# Designing a nanobody against a phage ABA sandwich domain

The target is a phage ABA sandwich domain-containing protein from Paenibacillaceae.

Target sequence: MYLGEKDAKKLISLGFKRTYYVDEIAPFDIYKLNDDEWCVGGRIIPDEILLSPEEVYKNGLWLPNIYDLMLWLERNEFKYILSHNYEGLLYRIEVFDEDKNILVKAKGGTVENVLFKAISKLLEMKI

Starting nanobody, numbered sequentially along the chain: DVQLVESGGGLVQPGGSLRLSCAASESKKRLALVAWYRQGPGEQRELVAVIMVVGTTRYADSVKGRFTISRDNAKNMVYLLMSNLRPEDTAVYYCNRNRTGPWGQGTQVTVSS

Structure prediction before any mutation:
Amino acid sequence: MYLGEKDAKKLISLGFKRTYYVDEIAPFDIYKLNDDEWCVGGRIIPDEILLSPEEVYKNGLWLPNIYDLMLWLERNEFKYILSHNYEGLLYRIEVFDEDKNILVKAKGGTVENVLFKAISKLLEMKI
Amino acid sequence: DVQLVESGGGLVQPGGSLRLSCAASESKKRLALVAWYRQGPGEQRELVAVIMVVGTTRYADSVKGRFTISRDNAKNMVYLLMSNLRPEDTAVYYCNRNRTGPWGQGTQVTVSS
């Protein structure tokens, strides 16, 4: 699953960037453009308008998925525990430094939501 | 526990520049995140800048456009280049990974005519 437009905009404005495939078209990336979502590497032609991948990359808003969010943490060498707790049916994430001190933590109803919250806290300097 | 050691402080005139250094103790690991904090006279310690392993940076509004945080992963060093310094930048500067670890001695920056 991937982030909605509001959350994606927030992360990107805080400096969130792709940590792999930086100069390549990544398969199955989702972009928001002209009120539509575009899957790069698939054929999506909303309203019979044909757009090139380059146009989508240039003008579209990237919507990061769970894998993109996890890779961002991992490529920055953050350690983390992501868990699903039977009590309350919630996801929880704890992000650690090299000495196992907690840097940030978050709870939420979905994996992408807890990852978004944790990354936001790191980028907002709530450390 | 990794210890961070600050250096490079000094006395500088308004409008001047100064580069602070933050050295990690003998750890072979790159630090995921290093932050600069400062504490002015009679003030609480405030977060100034953050740098992450892939080079992502964040700055407090009070220093945006004037301060630049950078890192040299080969030397395991983090730097704070302070430009266009003002008297309100006078503080003891500390580097740390977060607020909860032990603090070093810090390095004094004094901006005065």

All structures and binding outcomes here are computed predictions, not laboratory measurements.

## The surface around target Phe78 and Met125

Binder Arg58, in CDR2, lies against target Leu14, Leu123 and Met125 and hydrogen-bonds to the Leu123 backbone. What does p.Arg58Glu do?

Prediction: The variant is predicted to bind more weakly, and the starting design remains the parent. The model cannot place the variant reliably. Glutamate normally cannot donate a side-chain hydrogen bond, so it may forfeit the link to the target backbone.

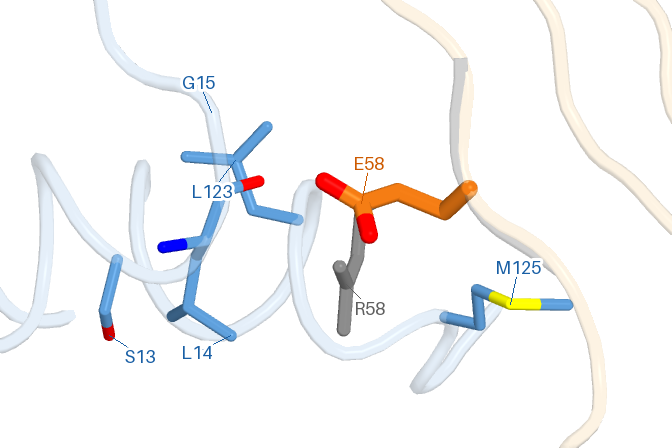
The p.Arg58Glu variant overlaid on the parent's pose, with the old side chain gray, the new one orange, and target residues including Leu14, Leu123 and Met125 blue. Dashes in these pictures mark polar contacts in a single prediction; the discussion ignores those that don't recur across predictions.

Binder Leu33, in CDR1, rests on target Phe78 and Ile127. How does p.Leu33Arg fare?

Prediction: It is inferior by the score and is dropped. No dependable complex emerges. Both target partners are nonpolar, so a charge placed between them would probably shed water without finding a compensating partner.

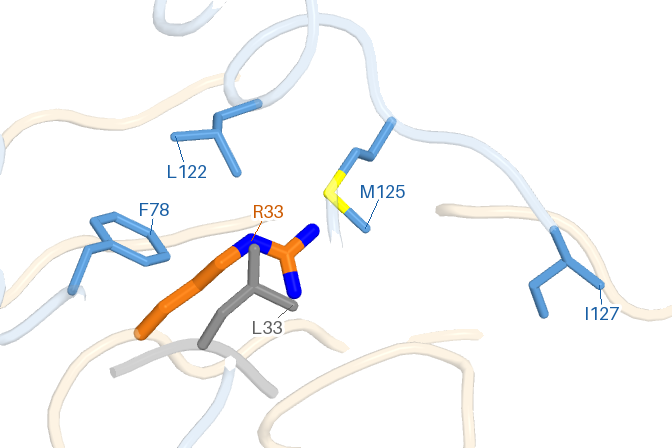
The replacement p.Leu33Arg beside target Phe78, Leu122, Met125 and Ile127.

Binder Ala32, in CDR1, touches target Phe78 and hydrogen-bonds through its backbone to Glu98. Binder Thr56, in CDR2, only grazes target Gly15, Trp72 and Leu123. What follows from combining p.Ala32Lys and p.Thr56Ile?

Prediction: Predicted affinity decreases, so the parent stays. The binding geometry is uncertain, and this variant cannot separate the effect of adding a long, charged side chain from that of replacing a small polar one.

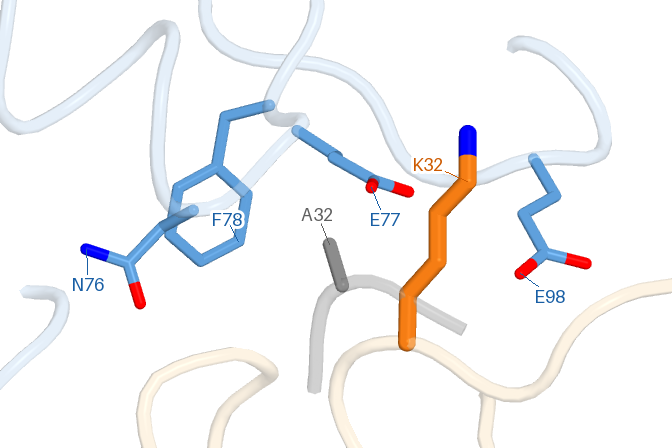
The replacement p.Ala32Lys near target Asn76, Glu77, Phe78 and Glu98.

Binder Val50, in CDR2, contacts target Met125 and Ile127, while binder Arg99, in CDR3, just reaches Ile127. What is the effect of p.Val50Tyr with p.Arg99Ile?

Prediction: The pair is predicted to diminish binding and is set aside. It has no reliable placement on the target. Tyrosine may be too bulky for valine's space, but either replacement could be responsible.

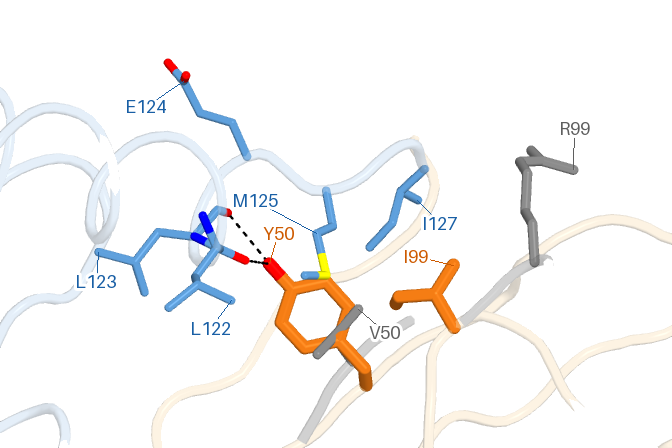
The replacements p.Val50Tyr and p.Arg99Ile with target Leu122, Met125 and Ile127.

## The CDR2 tip and the CDR3 edge

Binder Val54, in CDR2, sits against target Arg75 and Asn76, and its backbone hydrogen-bonds to Asn76. What happens with p.Val54Ala?

Prediction: By the model, this variant is less likely to bind, and valine stays. Its new contacts cannot be read with confidence. Alanine offers the same backbone groups, which suggests that the missing side-chain bulk is what matters.

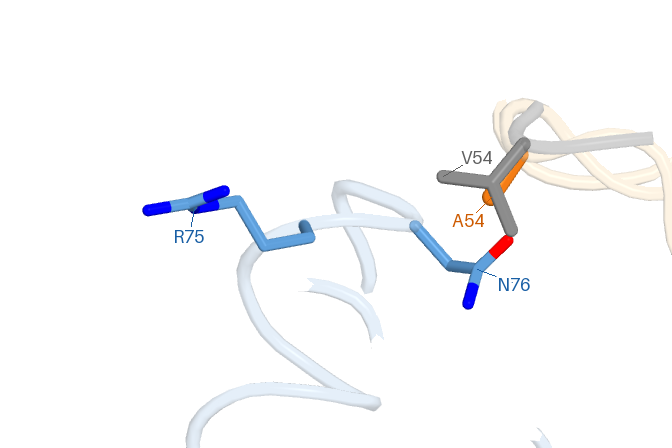
The replacement p.Val54Ala beside target Arg75 and Asn76.

Binder Asn98, in CDR3, leans on target Leu103. How does p.Asn98Gln compare?

Prediction: It is inferior by the score and is not kept. The model settles on no trustworthy arrangement. Glutamine carries the same amide one carbon farther out, so the extra length may fit poorly here.

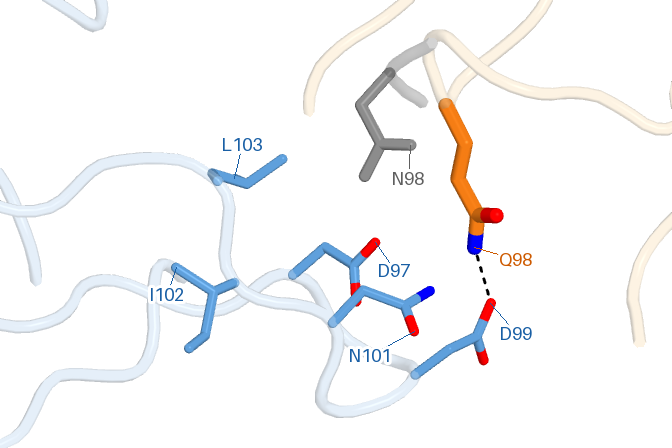
The replacement p.Asn98Gln near target Asp97, Asn101 and Leu103.

Binder Met52, in CDR2, nestles among target Trp72, Phe78, Leu122 and Leu123. What does p.Met52Phe do?

Prediction: The replacement is predicted to boost binding, and this variant becomes the parent. Phe52 meets the same partners, and its rigid ring probably fills this aromatic and aliphatic patch better than flexible methionine does. Elsewhere, binder Thr56 gains a hydrogen bond to the target Gly15 backbone, while binder Val53 loses touch with target Glu77.

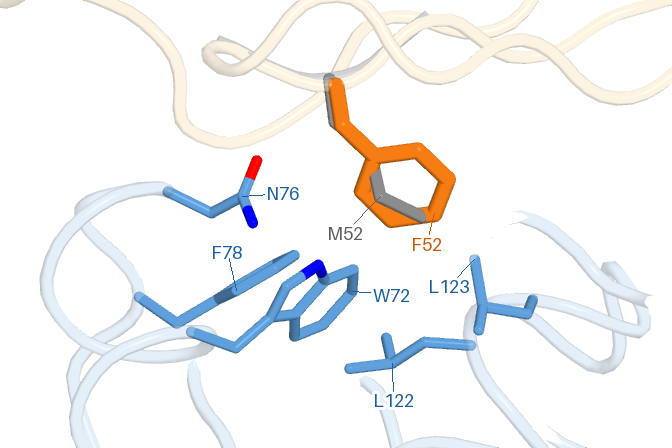
The replacement p.Met52Phe among target Trp72, Phe78, Leu122 and Leu123.

Binder Val54 now touches target Lys17, Arg75 and Asn76, with hydrogen bonds from its backbone to Lys17 and Asn76. What follows from p.Val54Ile?

Prediction: Predicted affinity increases, and Ile54 is carried forward. It keeps those neighbors and the Asn76 bond and also reaches target Trp72. The Lys17 bond disappears, as does one between binder Asn98 and target Asp97. Taken with the alanine result, this suggests that the site rewards fuller nonpolar packing.

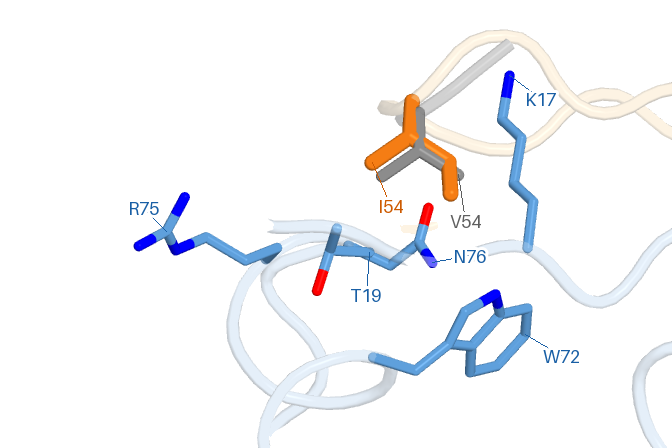
The replacement p.Val54Ile with target Lys17, Trp72, Arg75 and Asn76.

## The target's C-terminal tail

Binder Tyr59, in CDR2, only brushes target Met125. How does p.Tyr59His fare?

Prediction: Predicted affinity is essentially unchanged, and the parent keeps tyrosine. Histidine makes similarly faint contact with Met125, so neither ring seems to contribute much to the interface.

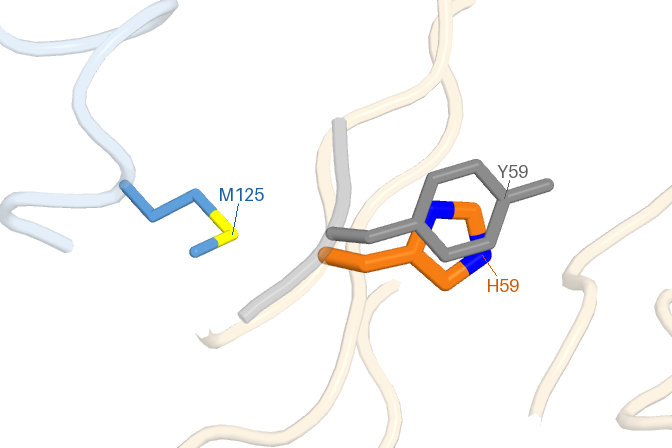
The replacement p.Tyr59His near target Met125.

Binder Arg99, in CDR3, has only marginal contact with target Ile127. What is the effect of p.Arg99Tyr?

Prediction: The variant is predicted to bind more weakly and is discarded. Tyr99 lies against Ile127 and hydrogen-bonds to the target Leu122 backbone. However, binder Leu33 and Asn98 lose contact with Ile127, and binder Leu31 with target Glu98. The local gain appears to come at a greater cost to the surrounding fit.

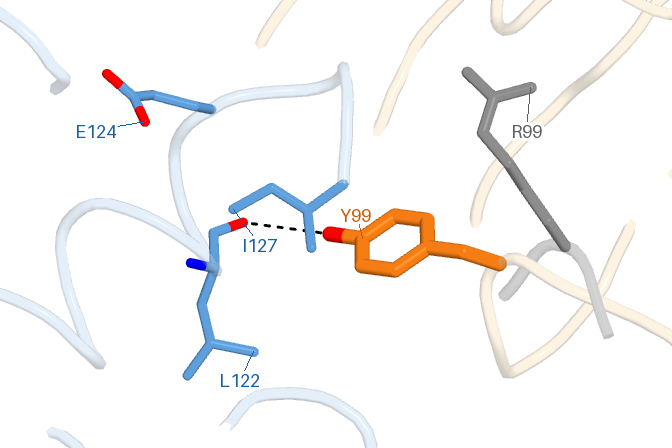
The replacement p.Arg99Tyr beside target Leu122, Glu124 and Ile127.

## CDR1 and the rim of the hydrophobic patch

In the current parent, binder Ala32 of CDR1 rests against target Phe78. What happens with p.Ala32Gly?

Prediction: Predicted affinity decreases sharply, and alanine stays. No credible bound arrangement is found. Glycine removes the side chain and frees the backbone, so it may loosen the shape that CDR1 presents to the target.

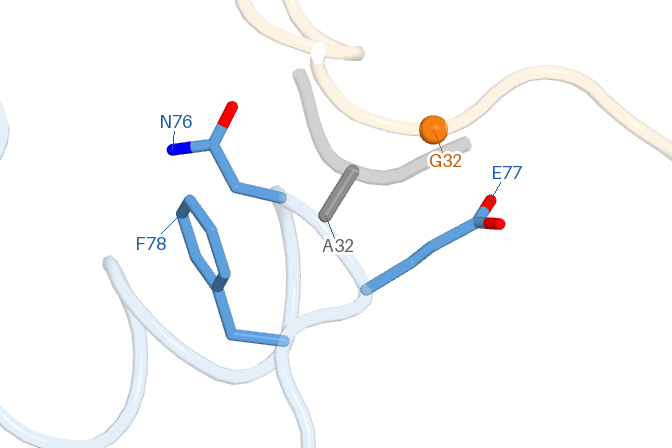
The p.Ala32Gly variant overlaid on the parent's pose, near target Asn76, Glu77 and Phe78.

Binder Arg58 still contacts target Leu14, Leu123 and Met125 and bonds to the Leu123 backbone, while binder Asn98 touches target Leu103 and Ile127. What do p.Arg58Asn and p.Asn98Gly do together?

Prediction: This variant is predicted to bind more tightly and becomes the parent. Asn58 hydrogen-bonds to the backbones of Leu14 and Leu123 and stays against Met125, while Gly98 scarcely reaches its former partners. Binder Ala32 regains its backbone bond to target Glu98, binder Thr100 meets target Asn101, and binder Lys29 loses its Glu98 contacts.

Asparagine, like arginine and unlike glutamate, can donate hydrogen bonds, and glycine may relieve crowding where glutamine fares poorly. Neither replacement is tested alone, so the credit cannot be divided.

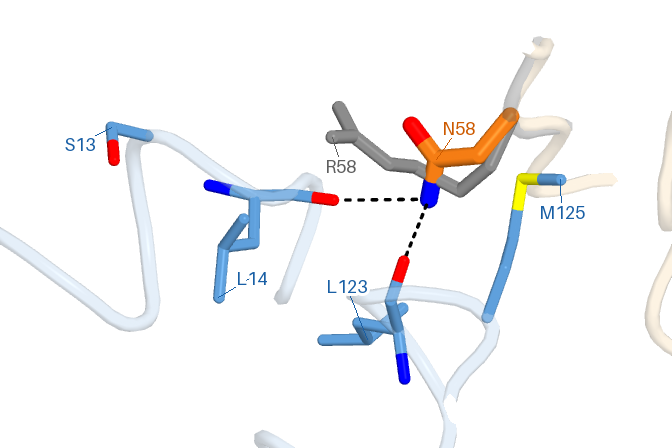
The replacement p.Arg58Asn with target Ser13, Leu14, Leu123 and Met125.

Binder Ala32 again has both its contact with target Phe78 and its backbone bond to Glu98. How does p.Ala32Lys fare by itself?

Prediction: It is about level with the parent by the score and is not adopted. Lys32 lies along target Glu77 and Glu98 and forms a salt bridge with Glu77. Binder Val53, Arg97 and Thr100 gain contacts while Arg30, Leu31 and Leu33 lose some, so the changes may cancel. This casts suspicion on p.Thr56Ile in the earlier pair, although the parent has changed since.

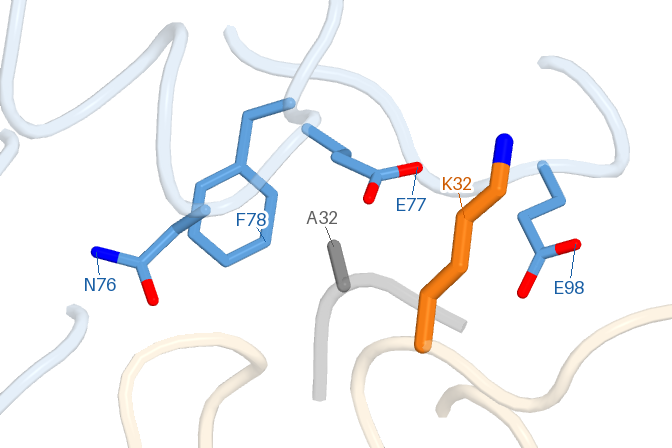
The replacement p.Ala32Lys beside target Asn76, Glu77, Phe78 and Glu98.

Binder Ala35, in CDR1, is at the very edge of contact with target Ile127. What follows from p.Ala35Leu?

Prediction: The variant is superior by the score and becomes the parent. Leu35 also hardly reaches Ile127, so its own contacts do not explain the gain. It may act by adjusting packing within the nanobody. Binder Ala32 and Val53 now meet target Glu77, and binder Arg97 settles against target Glu98. Meanwhile, binder Arg30, Leu31 and Ala32 lose packing with target Glu77, Glu98 and Phe78, respectively.

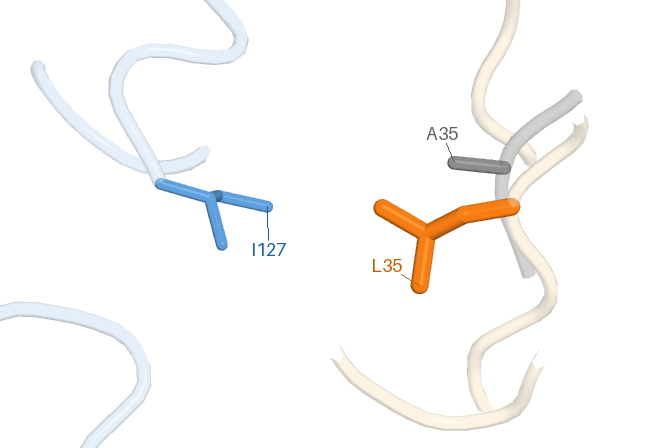
The replacement p.Ala35Leu near target Ile127.

Binder Val50, in CDR2, now contacts only target Met125. What does p.Val50Ile do?

Prediction: By the model, binding is about as likely as before, and valine stays. Ile50 touches the same methionine, and its added carbon apparently finds no new surface to cover.

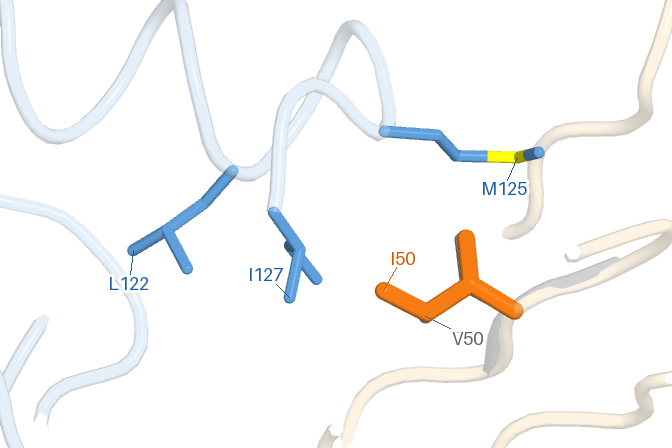
The replacement p.Val50Ile with target Leu122, Met125 and Ile127.

With Leu35 in the parent, binder Ala32 lies against target Glu77. What is the effect of p.Ala32Lys in this setting?

Prediction: Predicted affinity holds roughly steady, and the parent is retained. Lys32 again touches target Glu77 and Glu98 and forms a salt bridge with Glu77. The attraction may only repay the cost of desolvating and ordering a long, charged side chain.

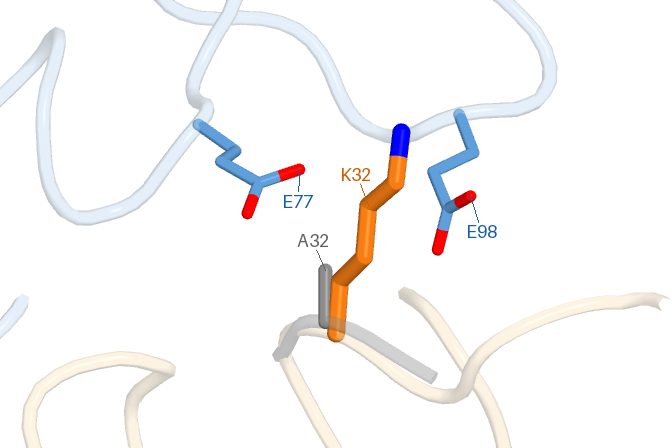
The replacement p.Ala32Lys next to target Glu77 and Glu98.

## The whole interface

The best design carries p.Ala35Leu, p.Met52Phe, p.Val54Ile, p.Arg58Asn and p.Asn98Gly. It is far superior to the start by the score, and its interface is modelled with confidence.

Final sequence: DVQLVESGGGLVQPGGSLRLSCAASESKKRLALVLWYRQGPGEQRELVAVIFVIGTTNYADSVKGRFTISRDNAKNMVYLLMSNLRPEDTAVYYCNRGRTGPWGQGTQVTVSS

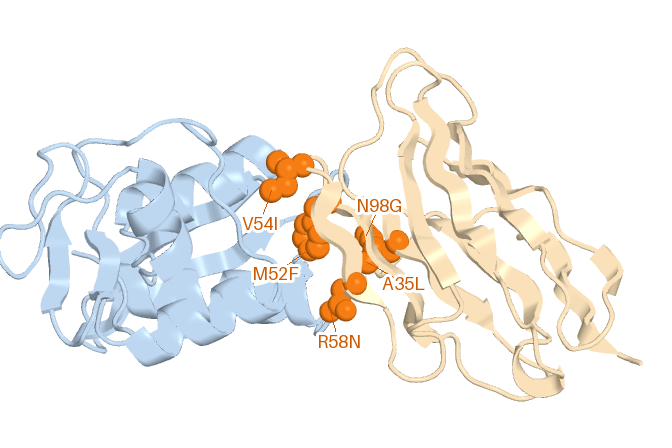
The final complex, with the target pale blue, the binder pale orange and side chains that differ from the start as orange spheres.

The predictions favor a hydrophobic center built on CDR2. Binder position 52 suits an aromatic ring against target Trp72, Phe78, Leu122 and Leu123, and position 54 suits a branched nonpolar side chain long enough to reach Trp72. Binder Leu33 adds cover over target Phe78, as binder Leu47 and Val50 do over Met125.

Around this center, they favor polar links. The backbones of binder residues 53 and 54 bond to target Asn76, and a donor at position 58 meets the target Leu123 backbone. Binder Lys29, Arg30 and Arg97 form salt bridges with the target's acidic patch of Glu77, Glu98 and Asp99. In the binder, Leu35 appears to help indirectly, and Gly98 is favored in combination with Asn58.

The predictions argue most strongly against glycine at binder position 32, and also against arginine at 33, alanine at 54, glutamate at 58, glutamine at 98 and tyrosine at 99. They give no reason to add a salt bridge or hydrogen bond for its own sake, especially where neighboring contacts are lost in exchange.